Biochemist: Our target is a UEV domain-containing protein from Didymodactylos carnosus, and the binder is a minibinder of 68 residues.
Target sequence: MAKQSQNEIDTMITKVKPKNRDLIRRDIMQALQRPASNLLLKINPYYFNDGSFKDLLCLAGTVAVNYKGNRYNIPIEIWLTDDHPNNPPMCYVKPTPDMYIAASANVESDGHIVIPYLKSWRHPSSDLANLIAQMSDVFGIQPPVYSNPSGANVARTPYPTQGRHI
Starting binder sequence: MILENVEIRYLEAFEKPDGWRYATYELRFGRKVSTVTVPLGRKGDYPHDFQERVHEELKRAARRFLRQ

Structure prediction before any mutation:
């Protein structure tokens, strides 16, 4: 389901002026057409750890995972660098207030995603569509977030519960 | 960048003895100029909502700046 027109996407790319416009456009378009995710392209200031900032292209929304027979939509952001696709994107799990990050080998306590596909990122074999597929596979085995226990019966929570079913 | 009609420029970052990190920004609207210091978090702490927190702090600072 495409919510953004090609013209809207091209306008955003033109505003940001990344170094590899044709490559990044193709990569973005392929990622947005992936049926297992619900992502939108946006421009936002990216704040580095020292508080300095730069406007970057960002894919934001959810990636679908299947965990123990249930489908969950994991909130993520994928930030594209100025010379994408030559460098890996900066990827984050973005928990809502009703969930928490479960740090692991694949996700740091700050939400930074560090899966092997990102560690071995290499253009042209690596791309955003395959990255999203890898996130679904990895997080389907070990989810990066769990819902906070709210006392509700959670047979169909939007997020998995860590060892707290029924 | 321009945020809430205010031009914002990054100046510097520093760490205070309390273990917190800060960044200082210049705010400009016409001839009105001021600075704001925004907390970034403890050294080594990078909360998952860092982007949203810093962005919202700057928006609030810009609004206050216009009101005086």
């Amino acid at each position: 389901m495409a919510k953004q027109s090609q013209n809207e996407i091209d306008t955003m790319i033109t505003k940001v002026k990344p170094k590899n416009r044709d490559l990044i456009r193709r990569d973005i378009m392929q990622a947005l057409q992936r049926p297992a995710s619900n992502l939108l392209l946006k421009i936002n200031p990216y704040y580095f750890n020292d508080g300095s900032f730069k406007d970057l292209l960002c894919l934001a929304g959810t990636v679908a995972v299947n965990y123990k027979g249930n489908r969950y939509n994991i909130p993520i952001e994928i930030w594209l660098t100025d010379d994408h696709p030559n460098n890996p994107p900066m990827c984050y799990v973005k928990p809502t207030p009703d969930m928490y990050i479960a740090a692991s080998a694949n996700v740091e306590s700050d939400g930074h995603i560090v899966i092997p596909y990102l560690k071995s990122w290499r253009h042209p074999s690596s791309d955003l569509a395959n990255l999203i597929a890898q996130m679904s596979d990895v997080f389907g085995i070990q989810p990066p977030v769990y819902s906070n226990p709210s006392g509700a019966n959670v047979a169909r929570t939007p997020y998995p519960t860590q060892g707290r079913h029924i | 960048m321009i945020l809430e009609n205010v031009e914002i420029r990054y100046l510097e970052a520093f760490e205070k003895p309390d273990g917190w990190r800060y960044a200082t920004y210049e705010l400009r609207f016409g001839r009105k100029v001021s600075t704001v210091t925004v907390p970034l978090g403890r050294k080594g702490d990078y909360p998952h909502d860092f982007q949203e927190r810093v962005h919202e702090e700057l928006k609030r600072a810009a609004r206050r700046f216009l009101r005086q």
How does this starting design sit?

Structural biologist: The structures and the binding effects we discuss are all computed; nothing here is measured. In the model, the binder lays its strands and its first helix over the target. On the strands, M1 and I8 reach the target's F53, Y10 and Y25 hydrogen-bond to the backbone at D50 and G51, and L40 rests on the same stretch. On helix 1, Q51, V54, H55 and L58 gather around the target's Y47, while E52 forms a salt bridge with K94. This design is the first template.

Biochemist: Trial 1 makes three replacements on helix 1: Q51K, V54L and H55W. All three residues touch Y47. What happens?

Structural biologist: Predicted affinity falls sharply, and the template stays. Before the change, Q51 hydrogen-bonds to the backbone of Y47, V54 lies against Y47, and H55 both touches and hydrogen-bonds to it. The model finds no reliable placement for the new trio, so their contacts can't be read. Losing the neat fit around Y47 may be the cause, but no single replacement can be blamed.

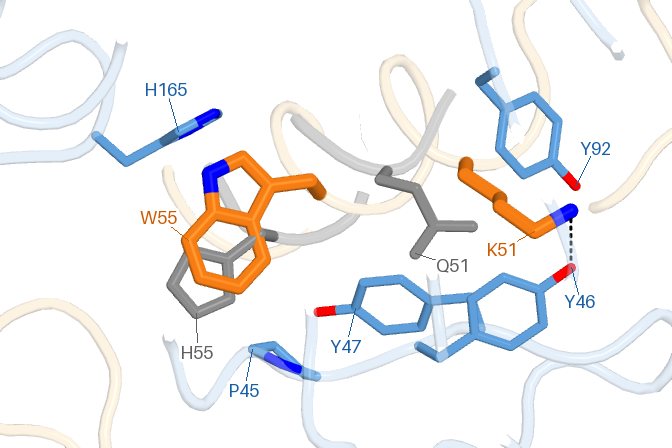
Close-up of Q51K and H55W near the target's P45, Y46, Y47, Y92 and H165, with old side chains gray, new ones orange and target residues blue. Dashes in these pictures mark polar contacts in a single prediction; the discussion ignores those that don't recur across predictions.

Biochemist: Trial 2 is E57S, further along helix 1. Does swapping a charged side chain for a small polar one matter?

Structural biologist: It scores level with the template in the prediction, so the template is kept. Neither E57 nor S57 has a lasting contact with the target, which probably explains the flat result.

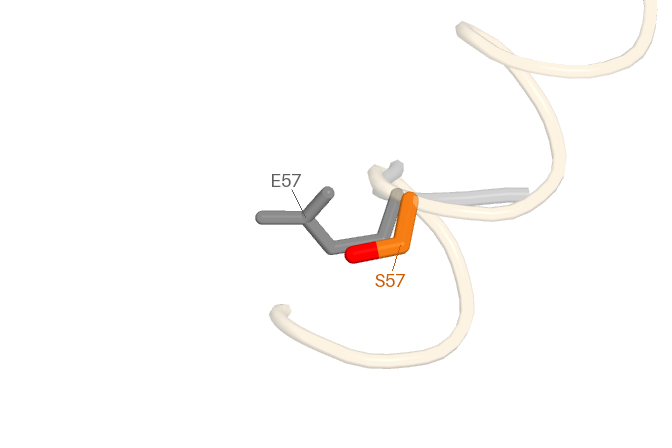
Close-up of E57S, with no target residue close enough to be drawn.

Biochemist: Trial 3 pairs A13R on strand 2, beside the target's D50, with V54W on helix 1. What do a positive charge and a large aromatic do there?

Structural biologist: Together they are expected to hurt badly, and the template stands. R13 still lies against D50, and W54 touches G51 as well as Y47. But the whole binder shifts: W20 gains P158, Y159 and P160, while Y25 loses G51, L40 loses D50 and H48 loses P95. The bulk of tryptophan may force that shift, though the pair can't be separated.

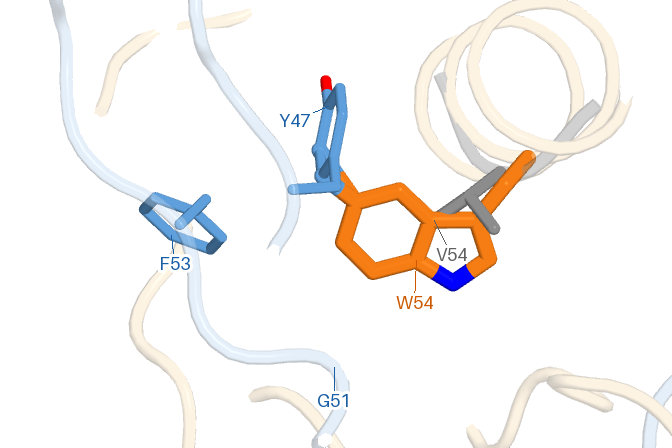
Close-up of V54W near the target's Y47, G51 and F53, with the old binder laid onto the new pose.

Biochemist: Trial 4 changes two strand residues near F53: M1Q on strand 1 and Y25H on strand 3. Both new side chains are more polar. How do they fare?

Structural biologist: The pair scores below the template, a plain predicted loss, and isn't carried forward. Q1 keeps F53 and meets K54, but gives up P45 and Y47. H25 still hydrogen-bonds to the backbone of G51 and touches F53, yet no longer rests on G51. R21 also loses its hydrogen bond to the backbone of N49. Polar glutamine probably suits P45 and Y47 less well than methionine, but H25 may share the blame.

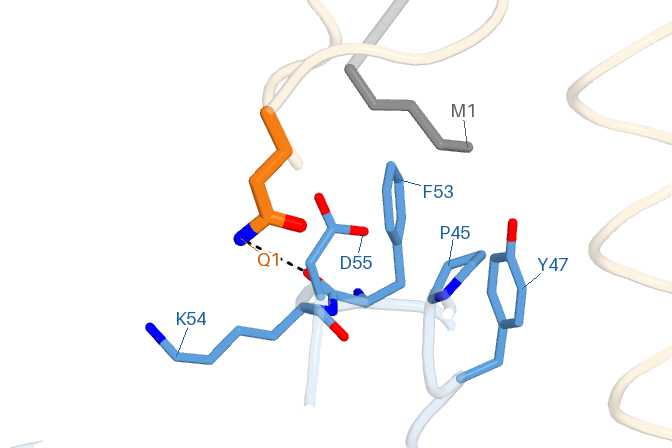
Close-up of M1Q near the target's P45, Y47, F53, K54 and D55.

Biochemist: Trial 5 joins Y10H on strand 2, at D50 to S52, with Y46L in the loop before helix 1, where the binder's Y46 touches N49. What is the result?

Structural biologist: Predicted affinity rises, so this pair becomes the new template. H10 hydrogen-bonds to the backbone of both D50 and S52, where Y10 reaches only D50. L46 leaves N49 for D110, and F50 picks up the target's F48. The added hydrogen bond is a likely contributor, but the trial doesn't tell the two replacements apart.

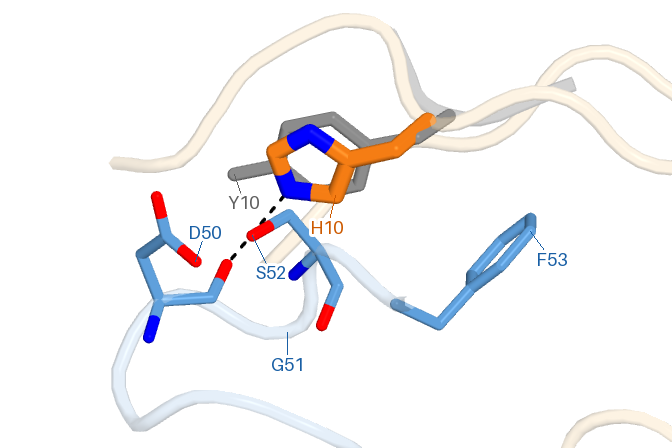
Close-up of Y10H near the target's D50, G51, S52 and F53.

Biochemist: With H10 and L46 in place, trial 6 tests A13Q on strand 2 and H55R on helix 1. Does a longer, charged side chain work over Y47?

Structural biologist: Predicted affinity is much lower, and the template is unchanged. Q13 still sits against D50, as A13 does. R55 holds on to Y47 but loses both P45 and the hydrogen bond H55 makes to Y47. That loss may account for much of the drop, though A13Q could contribute.

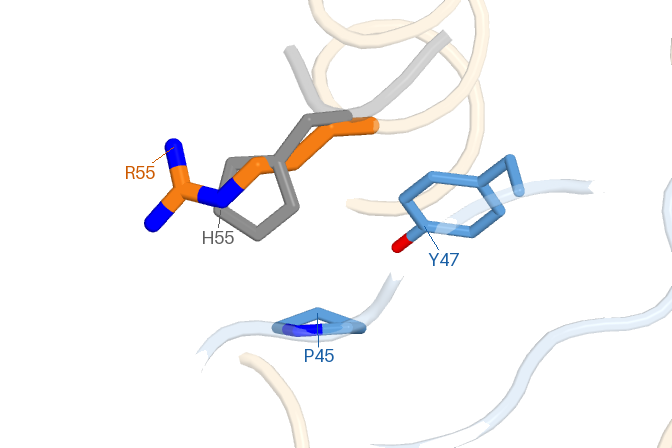
Close-up of H55R near the target's P45 and Y47.

Biochemist: Trial 7 changes three strand residues: I8A, beside F53; A23S, with only a marginal touch on D50 and G51; and L40P, which replaces a leucine resting on those two. Can the strands take it?

Structural biologist: The prediction says no: the trio scores far below the template, which is retained. The model can't place the new residues with confidence, so there are no contacts to compare. Proline fits poorly within a strand and may disturb this one, but I8A also removes nonpolar surface, and the trial can't rank them.

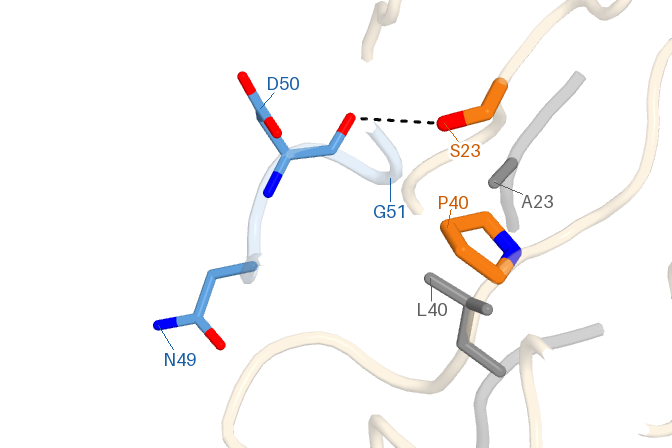
Close-up of A23S and L40P near the target's N49, D50 and G51.

Biochemist: Trial 8 puts tyrosine back at position 10 with H10Y and adds Y25L on strand 3. What do the predictions make of it?

Structural biologist: This pair is expected to hurt a great deal, so H10 and Y25 remain. Y10 reaches F53 but loses the hydrogen bond to the backbone of S52. L25 keeps F53 and loses G51 entirely, including the hydrogen bond to its backbone. Leucine's side chain can't form hydrogen bonds, which probably matters here. A13 and L40 also come away from D50.

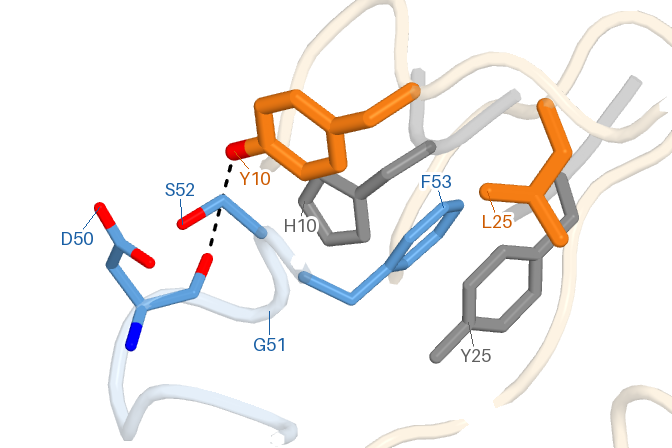
Close-up of H10Y and Y25L near the target's D50, G51, S52 and F53.

Biochemist: Trial 9 is a lone replacement, Q51M on helix 1. It gives up a polar side chain that hydrogen-bonds to the backbone of Y47. Good trade or bad?

Structural biologist: Good, by the prediction: it scores above the template and takes its place. M51 still covers Y46 and Y47 and now reaches W79 too, although the hydrogen bond is gone and F50 loses Y47 and F48. A long, nonpolar side chain plausibly suits these aromatic neighbors.

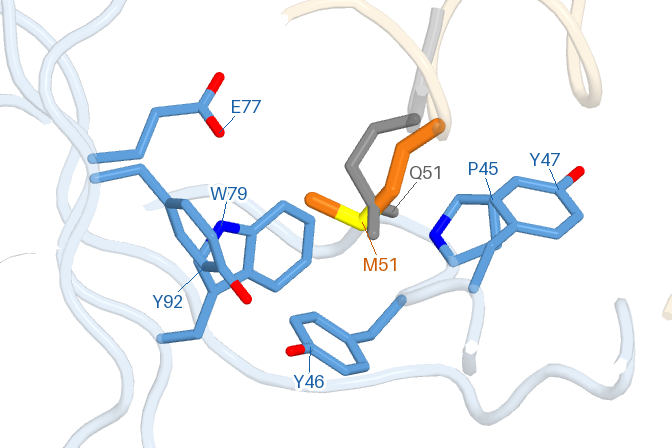
Close-up of Q51M near the target's P45, Y46, Y47, E77, W79 and Y92.

Biochemist: Trial 10 returns to position 10 with H10F alone. The ring stays, but the polar atoms go. Does that matter?

Structural biologist: A great deal: predicted affinity drops steeply, and H10 stays in the template. F10 still lies against G51 and S52 but has lost both hydrogen bonds, to the backbone of D50 and of S52. Phenylalanine's side chain can't make them, which is the likely reason. The pose also shifts, with H48 trading P95 and I101 for Y92.

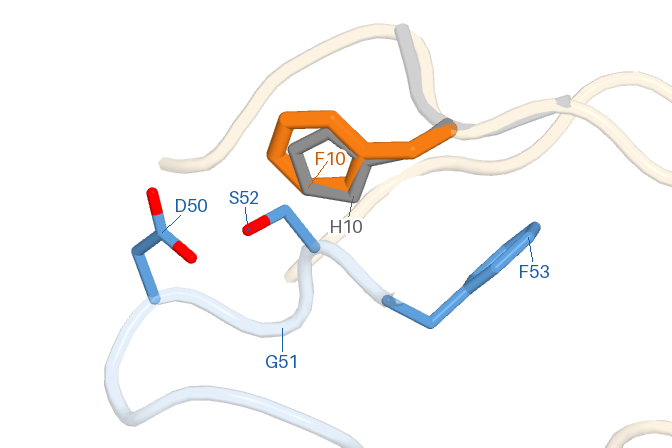
Close-up of H10F near the target's D50, G51, S52 and F53, with the old binder laid onto the new pose.

Biochemist: Trial 11 is M51V, shortening the side chain that spans Y46, Y47 and W79. Is being nonpolar enough?

Structural biologist: Apparently not, since V51 scores far below the template in the prediction and M51 is kept. Valine touches only Y47, probably because it is too short to cover the rest. The binder shifts as well, and V54 loses Y47 while H48 loses P95 and I101.

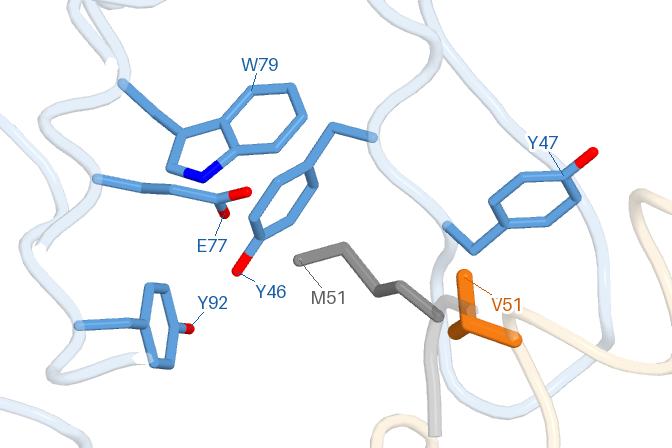
Close-up of M51V near the target's Y46, Y47, E77, W79 and Y92.

Biochemist: Trial 12 combines L46Y in the loop, P47F at the start of helix 1 and E57S. L46 and P47 each have only a slight touch on D110. Do two aromatics improve on that?

Structural biologist: There is no real change in predicted affinity, and the template holds. The binder's Y46 covers P95 and I101 and hydrogen-bonds to the backbone of I101. F47 reaches the target's Y46 and Y92, with a backbone-to-backbone hydrogen bond to D110. Against that, H48 swaps P95, I101 and D110 for K94, so gains and losses may cancel. S57 again has no lasting contact.

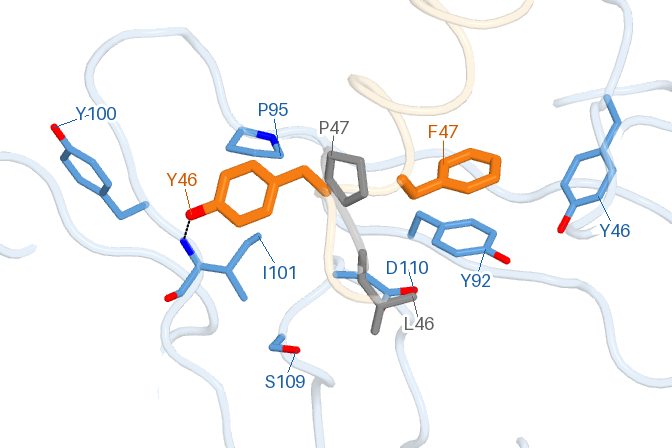
Close-up of L46Y and P47F near the target's Y46, Y92, P95, Y100, I101, S109 and D110, with the old binder laid onto the new pose.

Biochemist: Trial 13 is E52D on helix 1, the same charge on a shorter side chain. E52 pairs with K94 but sits near the like-charged E77. Any effect?

Structural biologist: Predicted affinity is about equal, so E52 stays. D52 keeps the salt bridge with K94, which fits the flat outcome. The pose shifts a little work elsewhere: L46 touches N49 and F50 touches Y47.

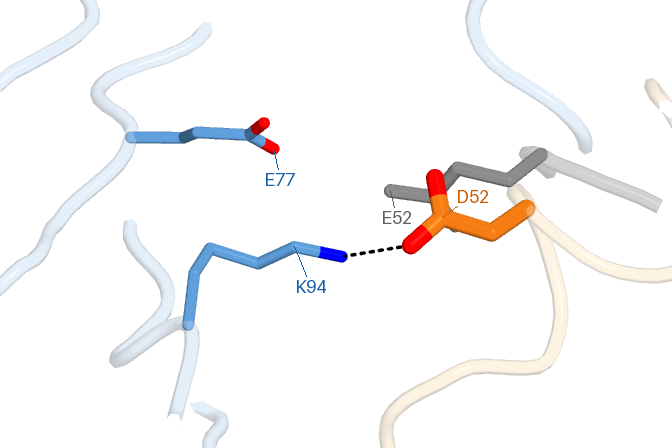
Close-up of E52D near the target's E77 and K94.

Biochemist: Trial 14 isolates position 40 on strand 4 with L40Q. Can a polar side chain replace leucine over D50 and G51?

Structural biologist: Not according to the prediction, which falls a long way; the template keeps L40. The model gives no trustworthy position for Q40, so its contacts remain unknown. Losing leucine's nonpolar surface is a reasonable suspect.

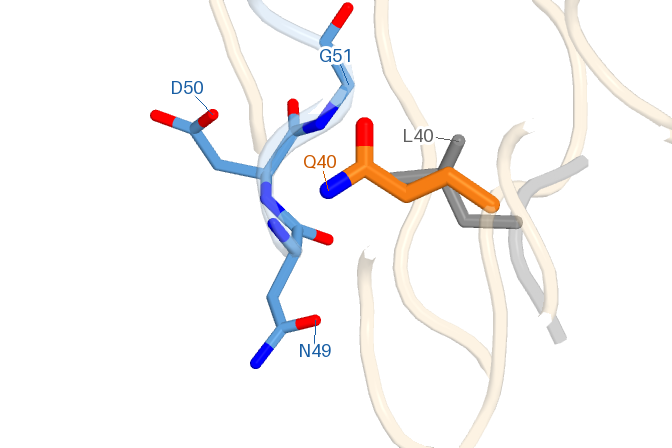
Close-up of L40Q near the target's N49, D50 and G51, with the variant laid onto the earlier design's pose.

Biochemist: Trial 15 changes three helix 1 residues: P47F again, F50Q at a residue touching N49, and M51Q, which restores the original glutamine. How does this set do?

Structural biologist: It is expected to help, and all three replacements enter the template. F47 now covers Y46, W79 and Y92, with a backbone-to-backbone hydrogen bond to D110. Q51 regains its hydrogen bond to the backbone of Y47, while Q50 has no lasting contact. The pose shifts, and E52 loses its salt bridge with K94. F47 may take over the aromatic surface M51 covered, but credit belongs to the set.

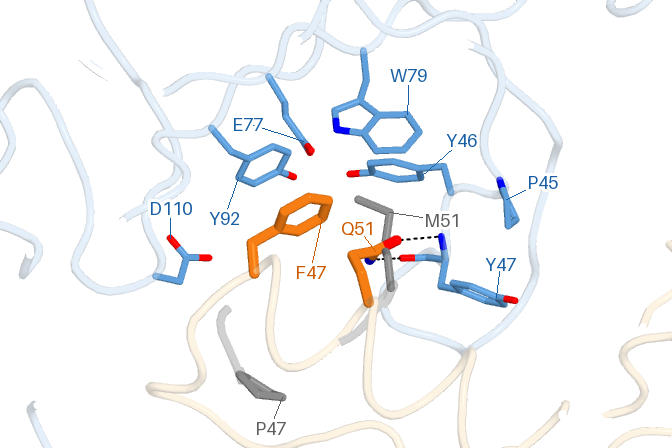
Close-up of M51Q and P47F near the target's P45, Y46, Y47, E77, W79, Y92 and D110.

Biochemist: Trial 16 tests V38T on strand 4, F47W and E57D. Is a larger aromatic at 47 any better?

Structural biologist: The set scores about even with the template, so F47 remains. W47 keeps every contact F47 has and adds a hydrogen bond to Y92. Both are large aromatics, which may be why they look interchangeable. Position 38 touches nothing either way, and D57 loses only a faint contact with Y159.

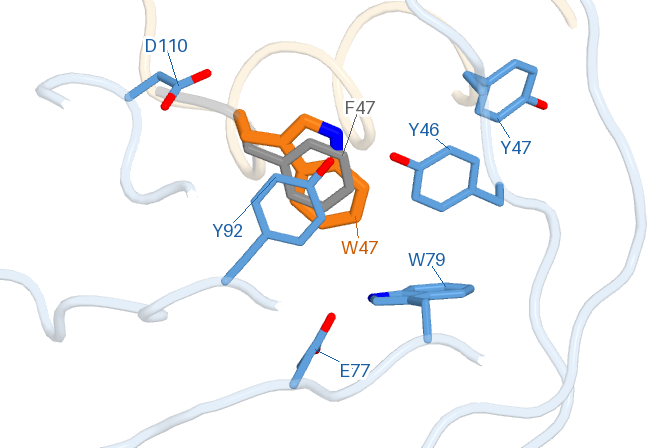
Close-up of F47W near the target's Y46, Y47, E77, W79, Y92 and D110.

Biochemist: Trial 17 combines T24A and Y25H on strand 3 with F47R on helix 1. Can arginine do the aromatic's job?

Structural biologist: The combination is predicted to bind far more weakly, and the template is untouched. R47 hydrogen-bonds to Y46, N49 and the backbone of Y47, but it loses W79. A charged side chain probably suits this aromatic patch poorly, despite those bonds. H25 again stops resting on G51, so it may contribute; position 24 has no contact before or after.

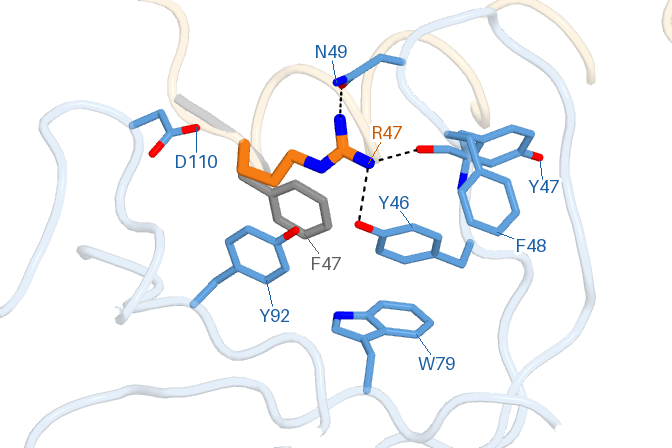
Close-up of F47R near the target's Y46, Y47, F48, N49, W79, Y92 and D110.

Biochemist: Trial 18 pairs W20Y on strand 3 with E57M. W20 lies along T157, P158, Y159 and P160. Does the smaller aromatic cope?

Structural biologist: Predicted affinity barely moves, and the template keeps W20. Yet Y20 loses all four contacts, and M57 loses the faint one with Y159. L46 gains I101, but the contacts don't clearly explain why so much loss costs so little.

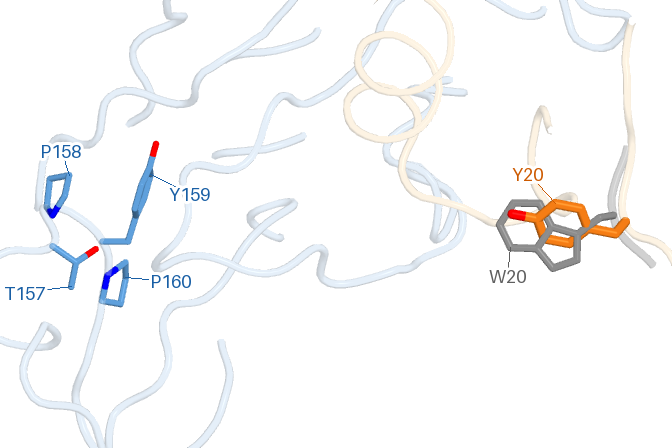
Close-up of W20Y near the target's T157, P158, Y159 and P160.

Biochemist: So which design comes out on top?

Structural biologist: The template from trial 15. It differs from the start by Y10H, Y46L, P47F and F50Q, and its predicted affinity is far higher.
Best design sequence: MILENVEIRHLEAFEKPDGWRYATYELRFGRKVSTVTVPLGRKGDLFHDQQERVHEELKRAARRFLRQ

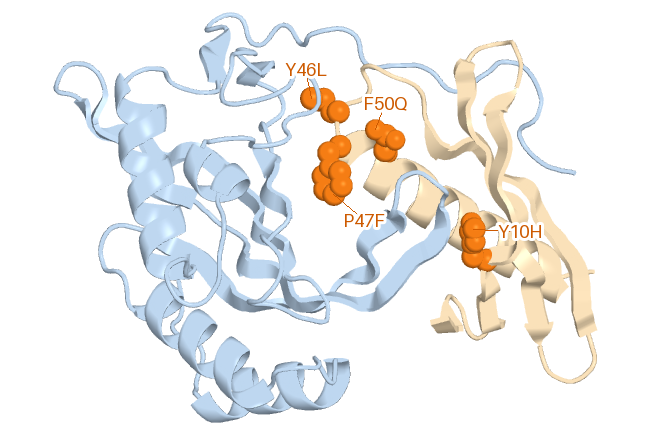
The whole final complex, with the target pale blue, the binder pale orange and the side chains that differ from the start shown as orange spheres.

Biochemist: What does this target want from a binder?

Structural biologist: The predictions favor three things. First, cover the aromatic patch of Y46, Y47, W79 and Y92 from helix 1. Position 47 favors a large aromatic, F or W, over arginine. Position 51 favors a long side chain, Q or M; valine alone does badly. V54 and H55 are best kept, though their replacements were only tried in company.

Second, meet the backbone from N49 to S52 with side chains that hydrogen-bond. H10 is favored, and F10 alone fails. Y25 looks better than H or L, again only in combinations. L40 should stay nonpolar, since glutamine alone is costly.

Third, keep nonpolar side chains, M1 and I8, near F53, with the caution that neither was tested alone. A13 also looks best left small, on similarly mixed evidence.

Positions 38 and 57 look free to vary, and 52 accepts either acid. W20 seems less important than its many contacts suggest. Above all, avoid judging a replacement by its number of contacts: R47 gains hydrogen bonds, yet its trial fares badly.